User: The target is hydroxyphenylacetyl-CoA thioesterase PaaI, from bacteria.

Target sequence: MFDRDTASKALGIELLDAGNGEATLRMRVTGDMLNGHAMTHGGYVFMLADTAFACACNSHGPVTVAAGADISFVRPTKAGDVLMAYAKERVTRGRSGLYDVTVTCEGDVVAEFRGRSRTIGERAS

Starting nanobody, numbered sequentially along the chain: QVQLVESGGGLVQAGGSLRLSCAASGFTLDYQYMAWYRQAPGKEREWVAAINTVLDSTKYADSVKGRFTISRDNAKNTVYLQMNSLKPEDTAVYYCYVPLSKDYWGQGTQVTVSA

Predicted starting complex, target first:
């Protein structure tokens, strides 16, 4: 799934590990990712967290998509910062799942994300 | 400066055990993903085990699951790989890995398992 994720790869998002409903990703903030206050645009932080969520929920094999998500931005980051995203499955029931993603910079939490997933089919070839 | 120094490798008979250590400096193990990789002669480097202190989880490659255990000692800033029931197929150079601002690798420690 991540191997074909052209949007995430265009941002330099790297998948470090995935499996068993978990995923660990990394992204360096570039100058092209800044808002008008020279801070990392929240949309890019969301993109990183959402990608981590997708890797975690698809780590079981069946095709799984986002059904909804929420993010809280805890503190700003800037160009040159390296963000880590850690996704963990909280619960699954039937075709639905709940996942948390913690985004950190140098060990400090910068965002918390919760995604709701829906399994819609068998593993894509 | 980030450094990873592996130790604990050696020659052991099949069925034996070894414990590898990865001493880390320049960063702490808090809020960190770290992994062990290995590379056998003529083969690609392969992932073996990982410890994730953010997720409070450990993971293992299928080939070592049930035989190897990854752990940490934060006071010593050290990650361990306990390897039990060793097989000749486990013969490789074992590397410690941490992804920080860039990828950091140790120099490796040789593990040789004789029949």
């Amino acid at each position: 799934m991540f191997d074909r994720d052209t949007a995430s790869k265009a941002l330099g998002i790297e998948l470090l590990d995935a499996g068993n409903g978990e995923a660990t990703l990394r992204m360096r903030v570039t100058g092209d990712m800044l808002n008008g206050h020279a801070m990392t645009h929240g949309g890019y932080v969301f993109m990183l967290a959402d990608t981590a969520f997708a890797c975690a929920c698809n780590s079981h094999g069946p095709v799984t998509v986002a059904a909804g998500a929420d993010i809280s931005f805890v503190r700003p980051t800037k160009a040159g910062d390296v963000l880590m995203a850690y996704a963990k499955e909280r619960v699954t029931r039937g075709r639905s799942g709940l996942y948390d993603v913690t985004v950190t910079c140098e060990g400090d939490v910068v965002a918390e994300f919760r995604g709701r997933s829906r399994t819609i089919g068998e593993r894509a070839s | 400066q980030v450094q990873l120094v592996e130790s604990g490798g050696g020659l052991v008979q099949a069925g034996g055990s070894l414990r590898l250590s990865c001493a880390a400096s320049g960063f702490t193990l808090d809020y960190q993903y770290m992994a062990w990789y290995r590379q056998a002669p003529g083969k690609e480097r392969e992932w073996v085990a990982a410890i994730n202190t953010v997720l409070d989880s450990t993971k293992y490659a299928d080939s070592v699951k049930g035989r190897f255990t990854i752990s940490r000692d934060n006071a010593k800033n050290t990650v361990y790989l306990q390897m039990n029931s060793l097989k000749p197929e486990d013969t490789a150079v074992y590397y410690c890995y941490v992804p920080l601002s860039k990828d950091y690798w140790g120099q490796g420690t040789q593990v040789t398992v004789s029949a």

Expert: All structures and changes in binding described here come from computation, not measurement.

User: The first round changes the binder with Y31->L and L55->A. What happens?

Expert: Predicted binding is weaker. In CDR1, Y31 rests against target G107, whereas leucine meets T104 instead. In CDR2, L55 lies across target E22, Y86, A87 and K88; alanine keeps only the K88 contact, including a backbone hydrogen bond. Binder P99 picks up target M84, but the smaller side chains probably cover too little surface. The starting design remains the current lead.

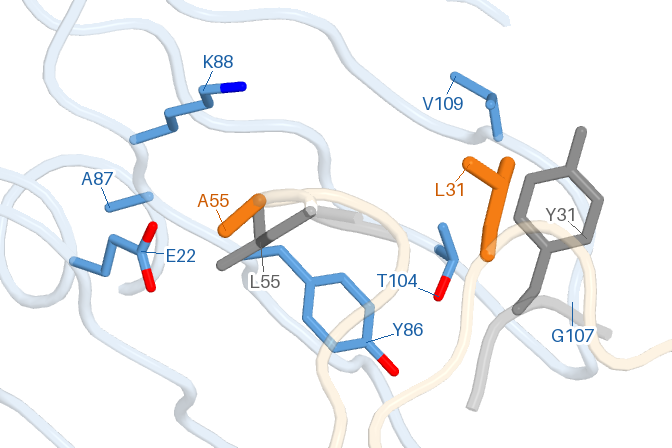
Binder changes Y31->L and L55->A near target E22, Y86, K88, T104 and G107, with old side chains gray, new ones orange and target residues blue. Dashes in these pictures mark polar contacts in a single prediction; the text counts only contacts that most of the models share.

User: What about K59->H with L100->S?

Expert: Predicted affinity increases, and this becomes the current lead. In CDR2, K59 forms a salt bridge with target D17. Histidine instead hydrogen-bonds to D17 and E22 and sits against D17 and G19, so its compact polar ring may suit this acidic patch. In CDR3, S100 loses the backbone hydrogen bond from L100 to target R26 and only grazes the surface. Binder Q32 gains hydrogen bonds to target T104 and the G107 backbone, while binder Y31 and L55 release G107 and A87, respectively. Neither change can be credited alone.

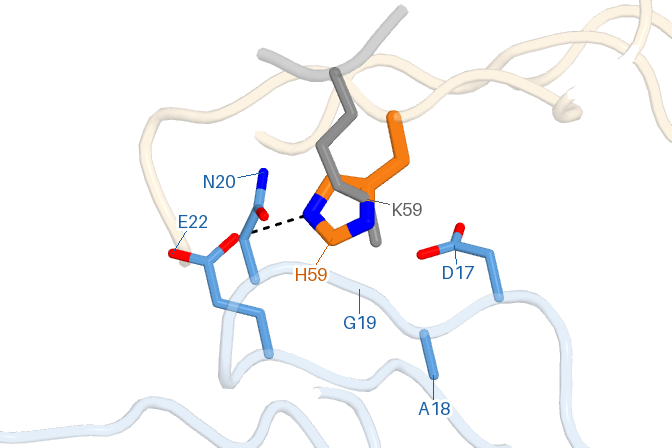
Binder change K59->H beside target D17, G19 and E22.

User: With those carried forward, how do Y33->V and P99->V fare?

Expert: Predicted binding is sharply reduced, and the binder cannot be placed reliably. Y33 in CDR1 spans target L16, D17, T24 and Y86 and hydrogen-bonds to D17, while P99 in CDR3 touches M84. Valine lacks both tyrosine's reach and proline's hold on the backbone, and either loss could matter.

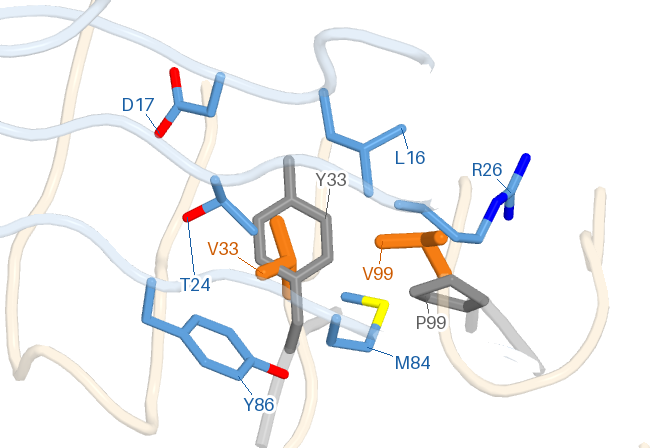
Binder changes Y33->V and P99->V among target L16, D17, T24, M84 and Y86.

User: And Q32->P with K102->Y?

Expert: The pair is predicted to be neutral, so the current lead stays. Proline in CDR1 keeps glutamine's contact with target Y86 and G107 but drops the hydrogen bonds to T104 and G107, suggesting that these are dispensable. Binder position 102, in CDR3, has no lasting target contact with either side chain.

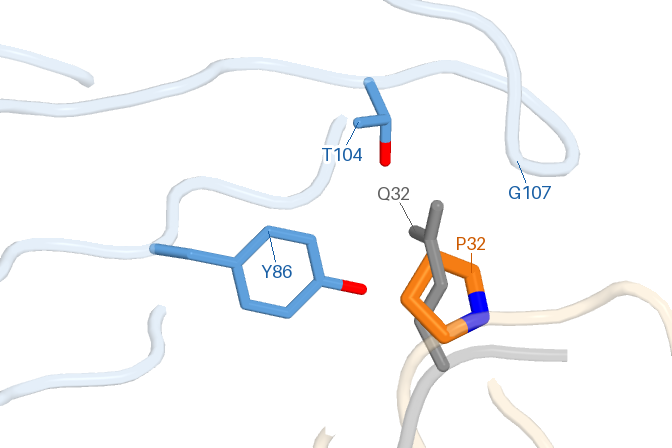
Binder change Q32->P near target Y86, T104 and G107.

User: What do Y33->W and A50->Y do?

Expert: The modelled interface deteriorates severely, leaving no dependable binding position. Tryptophan is aromatic but lacks the hydroxyl that Y33 can offer target D17. Binder A50, at the start of CDR2, only brushes that same aspartate. Two larger rings may crowd this area, though their effects cannot be separated.

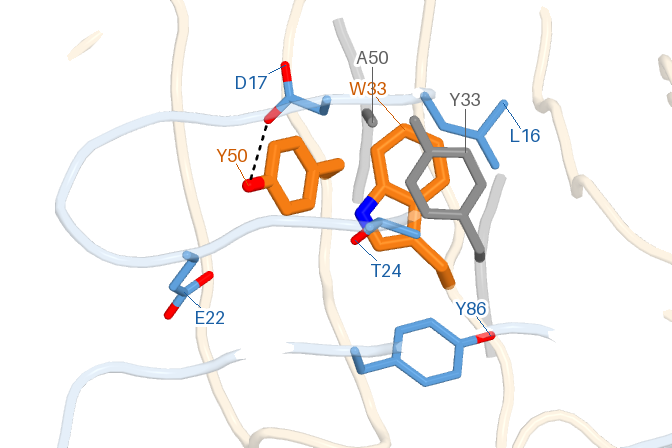
Binder changes Y33->W and A50->Y around target L16, D17, T24 and Y86.

User: How about N52->K and L55->H, both in CDR2?

Expert: Predicted affinity decreases, and the current lead stands. Lysine keeps N52's hydrogen bond to target T24 and contact with Y86, and adds salt bridges to D17 and E22. Histidine retains Y86 and K88 but loses leucine's contact with E22. Binder P99 gains target R26, while binder Q32 loses its bond to T104. The salt bridges may not repay the cost of burying charge or replacing a hydrophobic side chain.

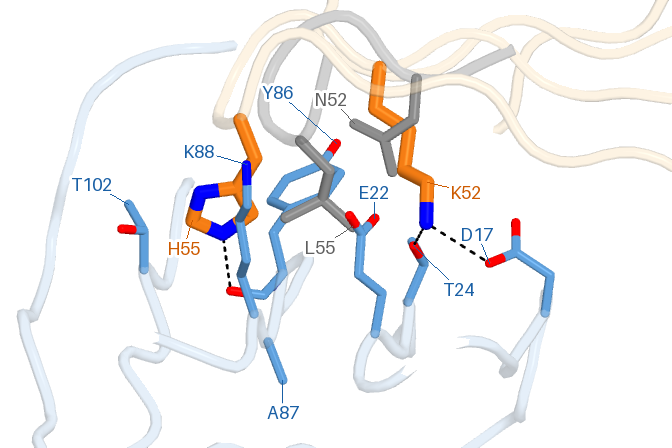
Binder changes N52->K and L55->H near target D17, E22, T24, Y86 and K88.

User: What comes of Y33->L with L55->E?

Expert: Predicted binding is far weaker, with no trustworthy arrangement of the complex. Leucine at 33 cannot make tyrosine's side-chain hydrogen bond to target D17. Glutamate at 55 would bring negative charge close to target E22, which nearby K88 may not offset. Either could be responsible.

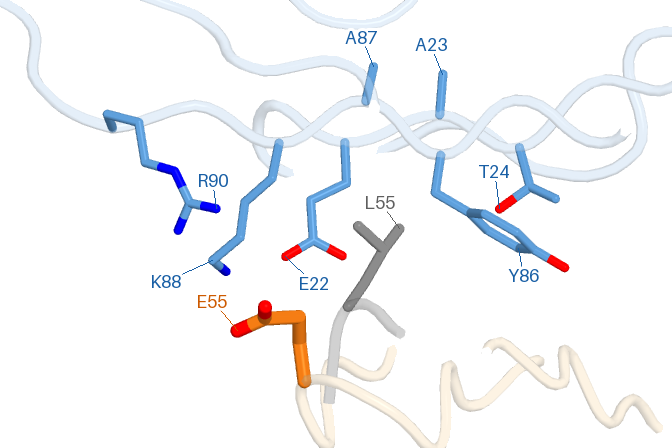
Binder change L55->E beside target E22, Y86 and K88.

User: Suppose the changes are V54->W and D103->E?

Expert: They are predicted to be deleterious and are not kept. V54 in CDR2 touches target Y86, and tryptophan extends this to T102, T104 and V109. In CDR3, glutamate preserves D103's salt bridge with target R26 and also lies against it. Binder Q32, however, loses its hold on target T104 and G107, so the large ring may gain surface at a neighbour's expense.

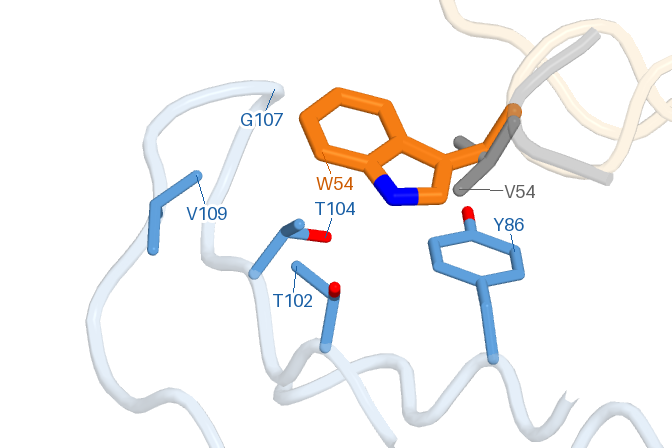
Binder change V54->W among target Y86, T102, T104 and V109.

User: What is the result of V54->T and H59->F?

Expert: Predicted affinity drops steeply, and where the binder sits becomes uncertain. Phenylalanine cannot reproduce histidine's hydrogen bonds to target D17 and E22. Threonine puts a hydroxyl where valine offers a nonpolar surface to target Y86. Both are plausible mismatches.

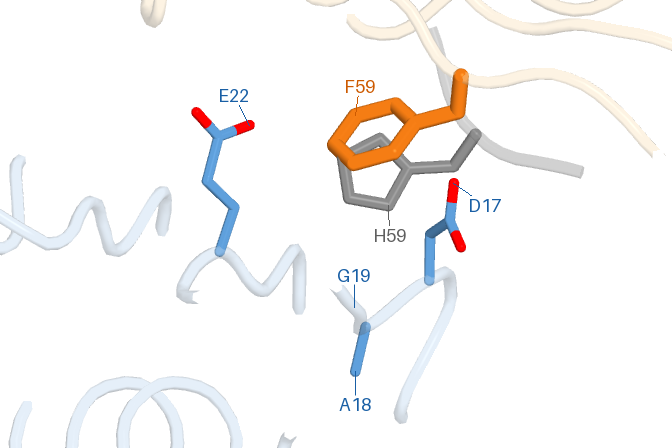
Binder change H59->F beside target D17, G19 and E22.

User: And Y97->W with D103->E, both in CDR3?

Expert: Predicted binding is reduced, so the current lead is retained. Y97 only skims target R26, whereas tryptophan reaches L16, R26 and M84. Glutamate adds a salt bridge with target R28 to the one with R26. These richer contacts do not explain the decline. D103->E appears in both this round and the V54->W round, so the longer acid may carry a cost, but it is never tested alone.

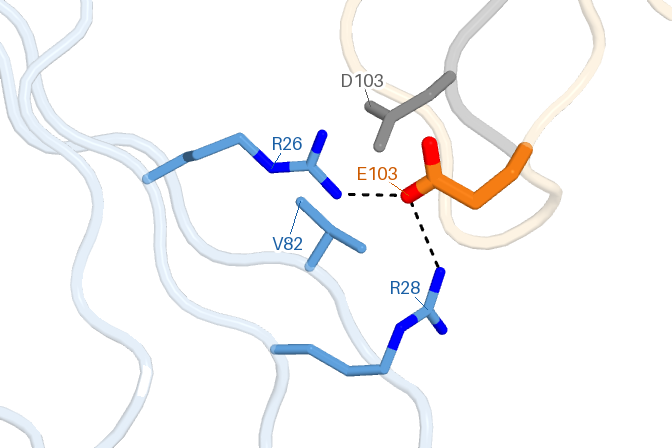
Binder change D103->E near target R26 and R28.

User: How does L55->E do alongside D103->Q?

Expert: This pair is predicted to be strongly deleterious, and no reliable complex emerges. Glutamate would again replace leucine's nonpolar contact with target E22, Y86 and K88 with a charge. Neutral glutamine cannot form D103's salt bridge to target R26, so both CDR2 and CDR3 may lose support.

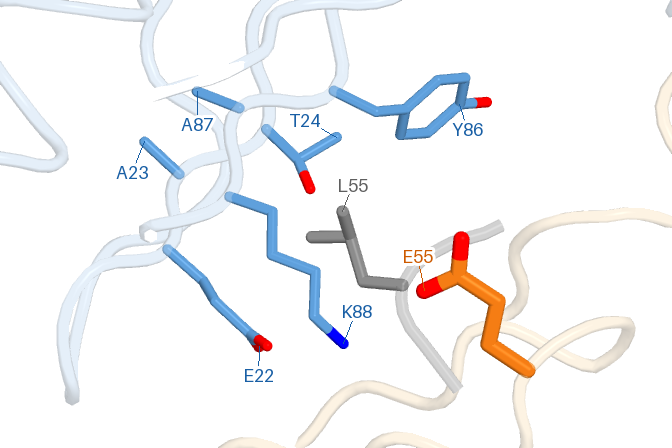
Binder change L55->E near target E22, Y86 and K88, with the variant laid onto the earlier design's pose.

User: What about Y33->Q and H59->N?

Expert: Predicted binding is much weaker, and the binder's placement is unresolved. Both amides can form hydrogen bonds, but they lack the rings that Y33 lays against target L16, D17, T24 and Y86, and H59 against D17 and G19. Polarity alone seems insufficient at one or both positions.

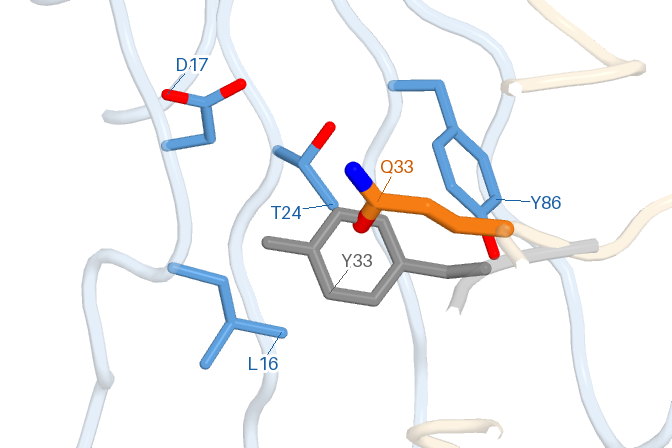
Binder change Y33->Q among target L16, D17, T24 and Y86.

User: What happens with V54->T and L55->Q?

Expert: The modelled interface deteriorates greatly. Threonine still touches target Y86. Glutamine keeps Y86 and K88 and adds a hydrogen bond to the Y86 backbone, but loses E22. Binder N52 and Q32 also lose their hydrogen bonds to target T24 and T104, respectively. This tip of CDR2 probably needs to stay hydrophobic against the Y86 ring.

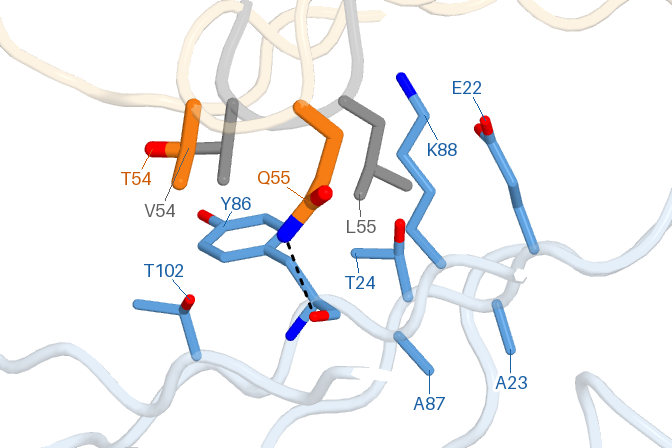
Binder changes V54->T and L55->Q near target E22, T24, Y86 and K88.

User: How do L29->R and K102->Y turn out?

Expert: Predicted binding is improved, making this the current lead. L29 in CDR1 has no persistent target contact, but the long, positive arginine forms a salt bridge with target D108. Binder position 102 still makes no stable contact. Since K102->Y is also part of the earlier neutral pair, arginine is the likelier contributor, though it is not tested alone. Both changes carry forward.

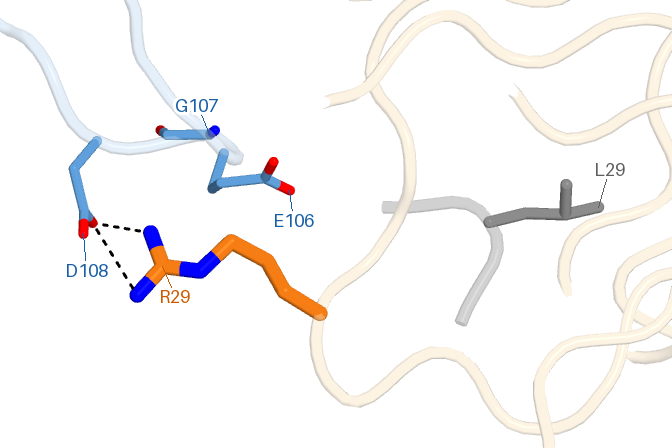
Binder change L29->R near target E106, G107 and D108, with the old binder laid onto the new pose.

User: From there, what do N52->L and S100->G do?

Expert: Predicted affinity decreases markedly, and neither is kept. Leucine loses N52's hydrogen bond to target T24 and makes only glancing contact with D17, T24 and Y86. Glycine, like serine, hardly engages the target, but may loosen CDR3. Binder Q32 loses target T104 and G107. Binder H59 regains a hydrogen bond to target D17 and binder P99 reaches L16, apparently without compensating.

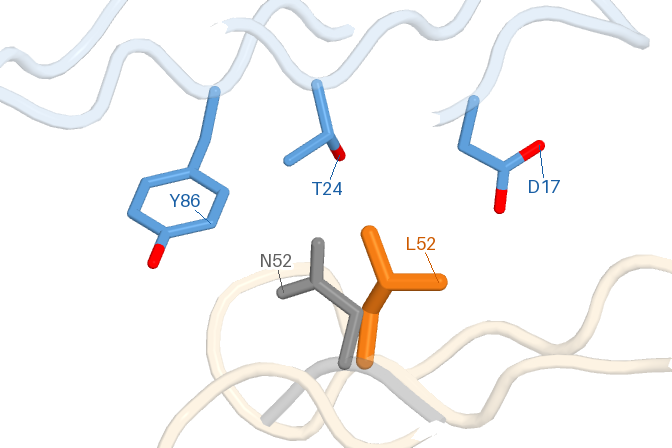
Binder change N52->L near target D17, T24 and Y86.

User: And S57->D with P99->Y?

Expert: Predicted binding is greatly reduced, with no credible placement of the binder, so the current lead stays. S57 in CDR2 hydrogen-bonds to target E22, which aspartate would probably repel. Tyrosine at 99 replaces a compact, rigid residue against target M84 with a bulky one that may not fit.

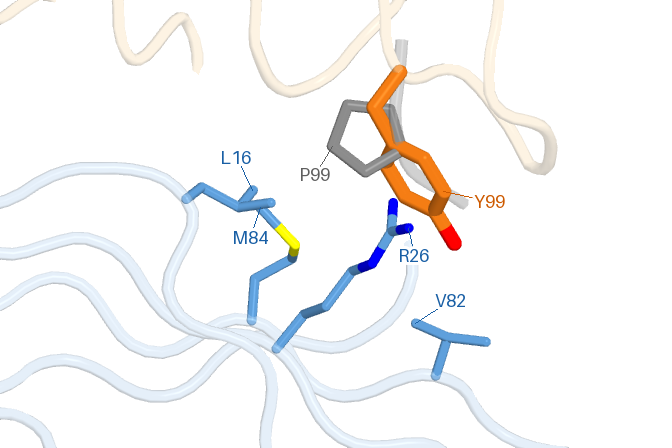
Binder change P99->Y near target L16, R26, V82 and M84.

User: Which design is best overall?

Expert: The one carrying L29->R, K59->H, L100->S and K102->Y. Its predicted binding is far stronger than the starting design's, and its interface is modelled with confidence.

Final sequence: QVQLVESGGGLVQAGGSLRLSCAASGFTRDYQYMAWYRQAPGKEREWVAAINTVLDSTHYADSVKGRFTISRDNAKNTVYLQMNSLKPEDTAVYYCYVPSSYDYWGQGTQVTVSA

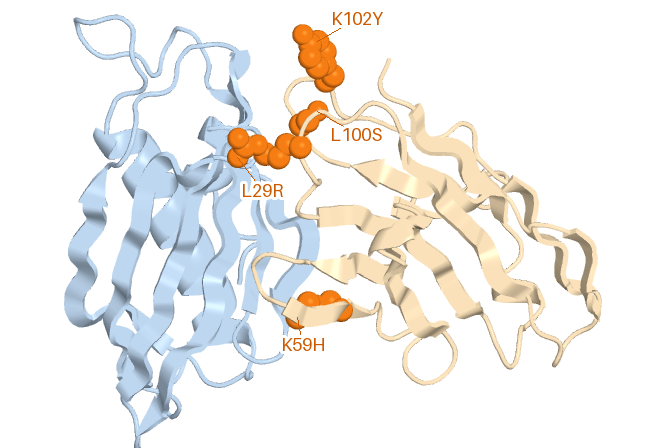
The whole final complex, with the target pale blue, the binder pale orange and side chains that differ from the start as orange spheres.

User: What does this target want from a binder?

Expert: The predictions favor a close fit to its strands, bearing in mind that every change comes paired with another. At the centre, they favor binder Y33, whose ring covers target L16, T24 and Y86 while it hydrogen-bonds to D17. In CDR2, they favor hydrophobic V54 and L55 against target Y86, and modestly sized hydrogen-bond donors nearby: N52 for target T24, and S57 and H59 for E22.

In CDR3, compact P99 meets target M84, and S101 hydrogen-bonds to R28 and E106. Complementary charges flank the core, with binder R29 facing target D108 and binder D103 facing R26.

The predictions argue against replacing Y33, making 54 or 55 polar, placing acids near target E22, and adding bulk at 50, 54, 97 or 99. Extra contacts or salt bridges are no guarantee of stronger predicted binding. The favored design keeps its core and gains a charge pair at the edge.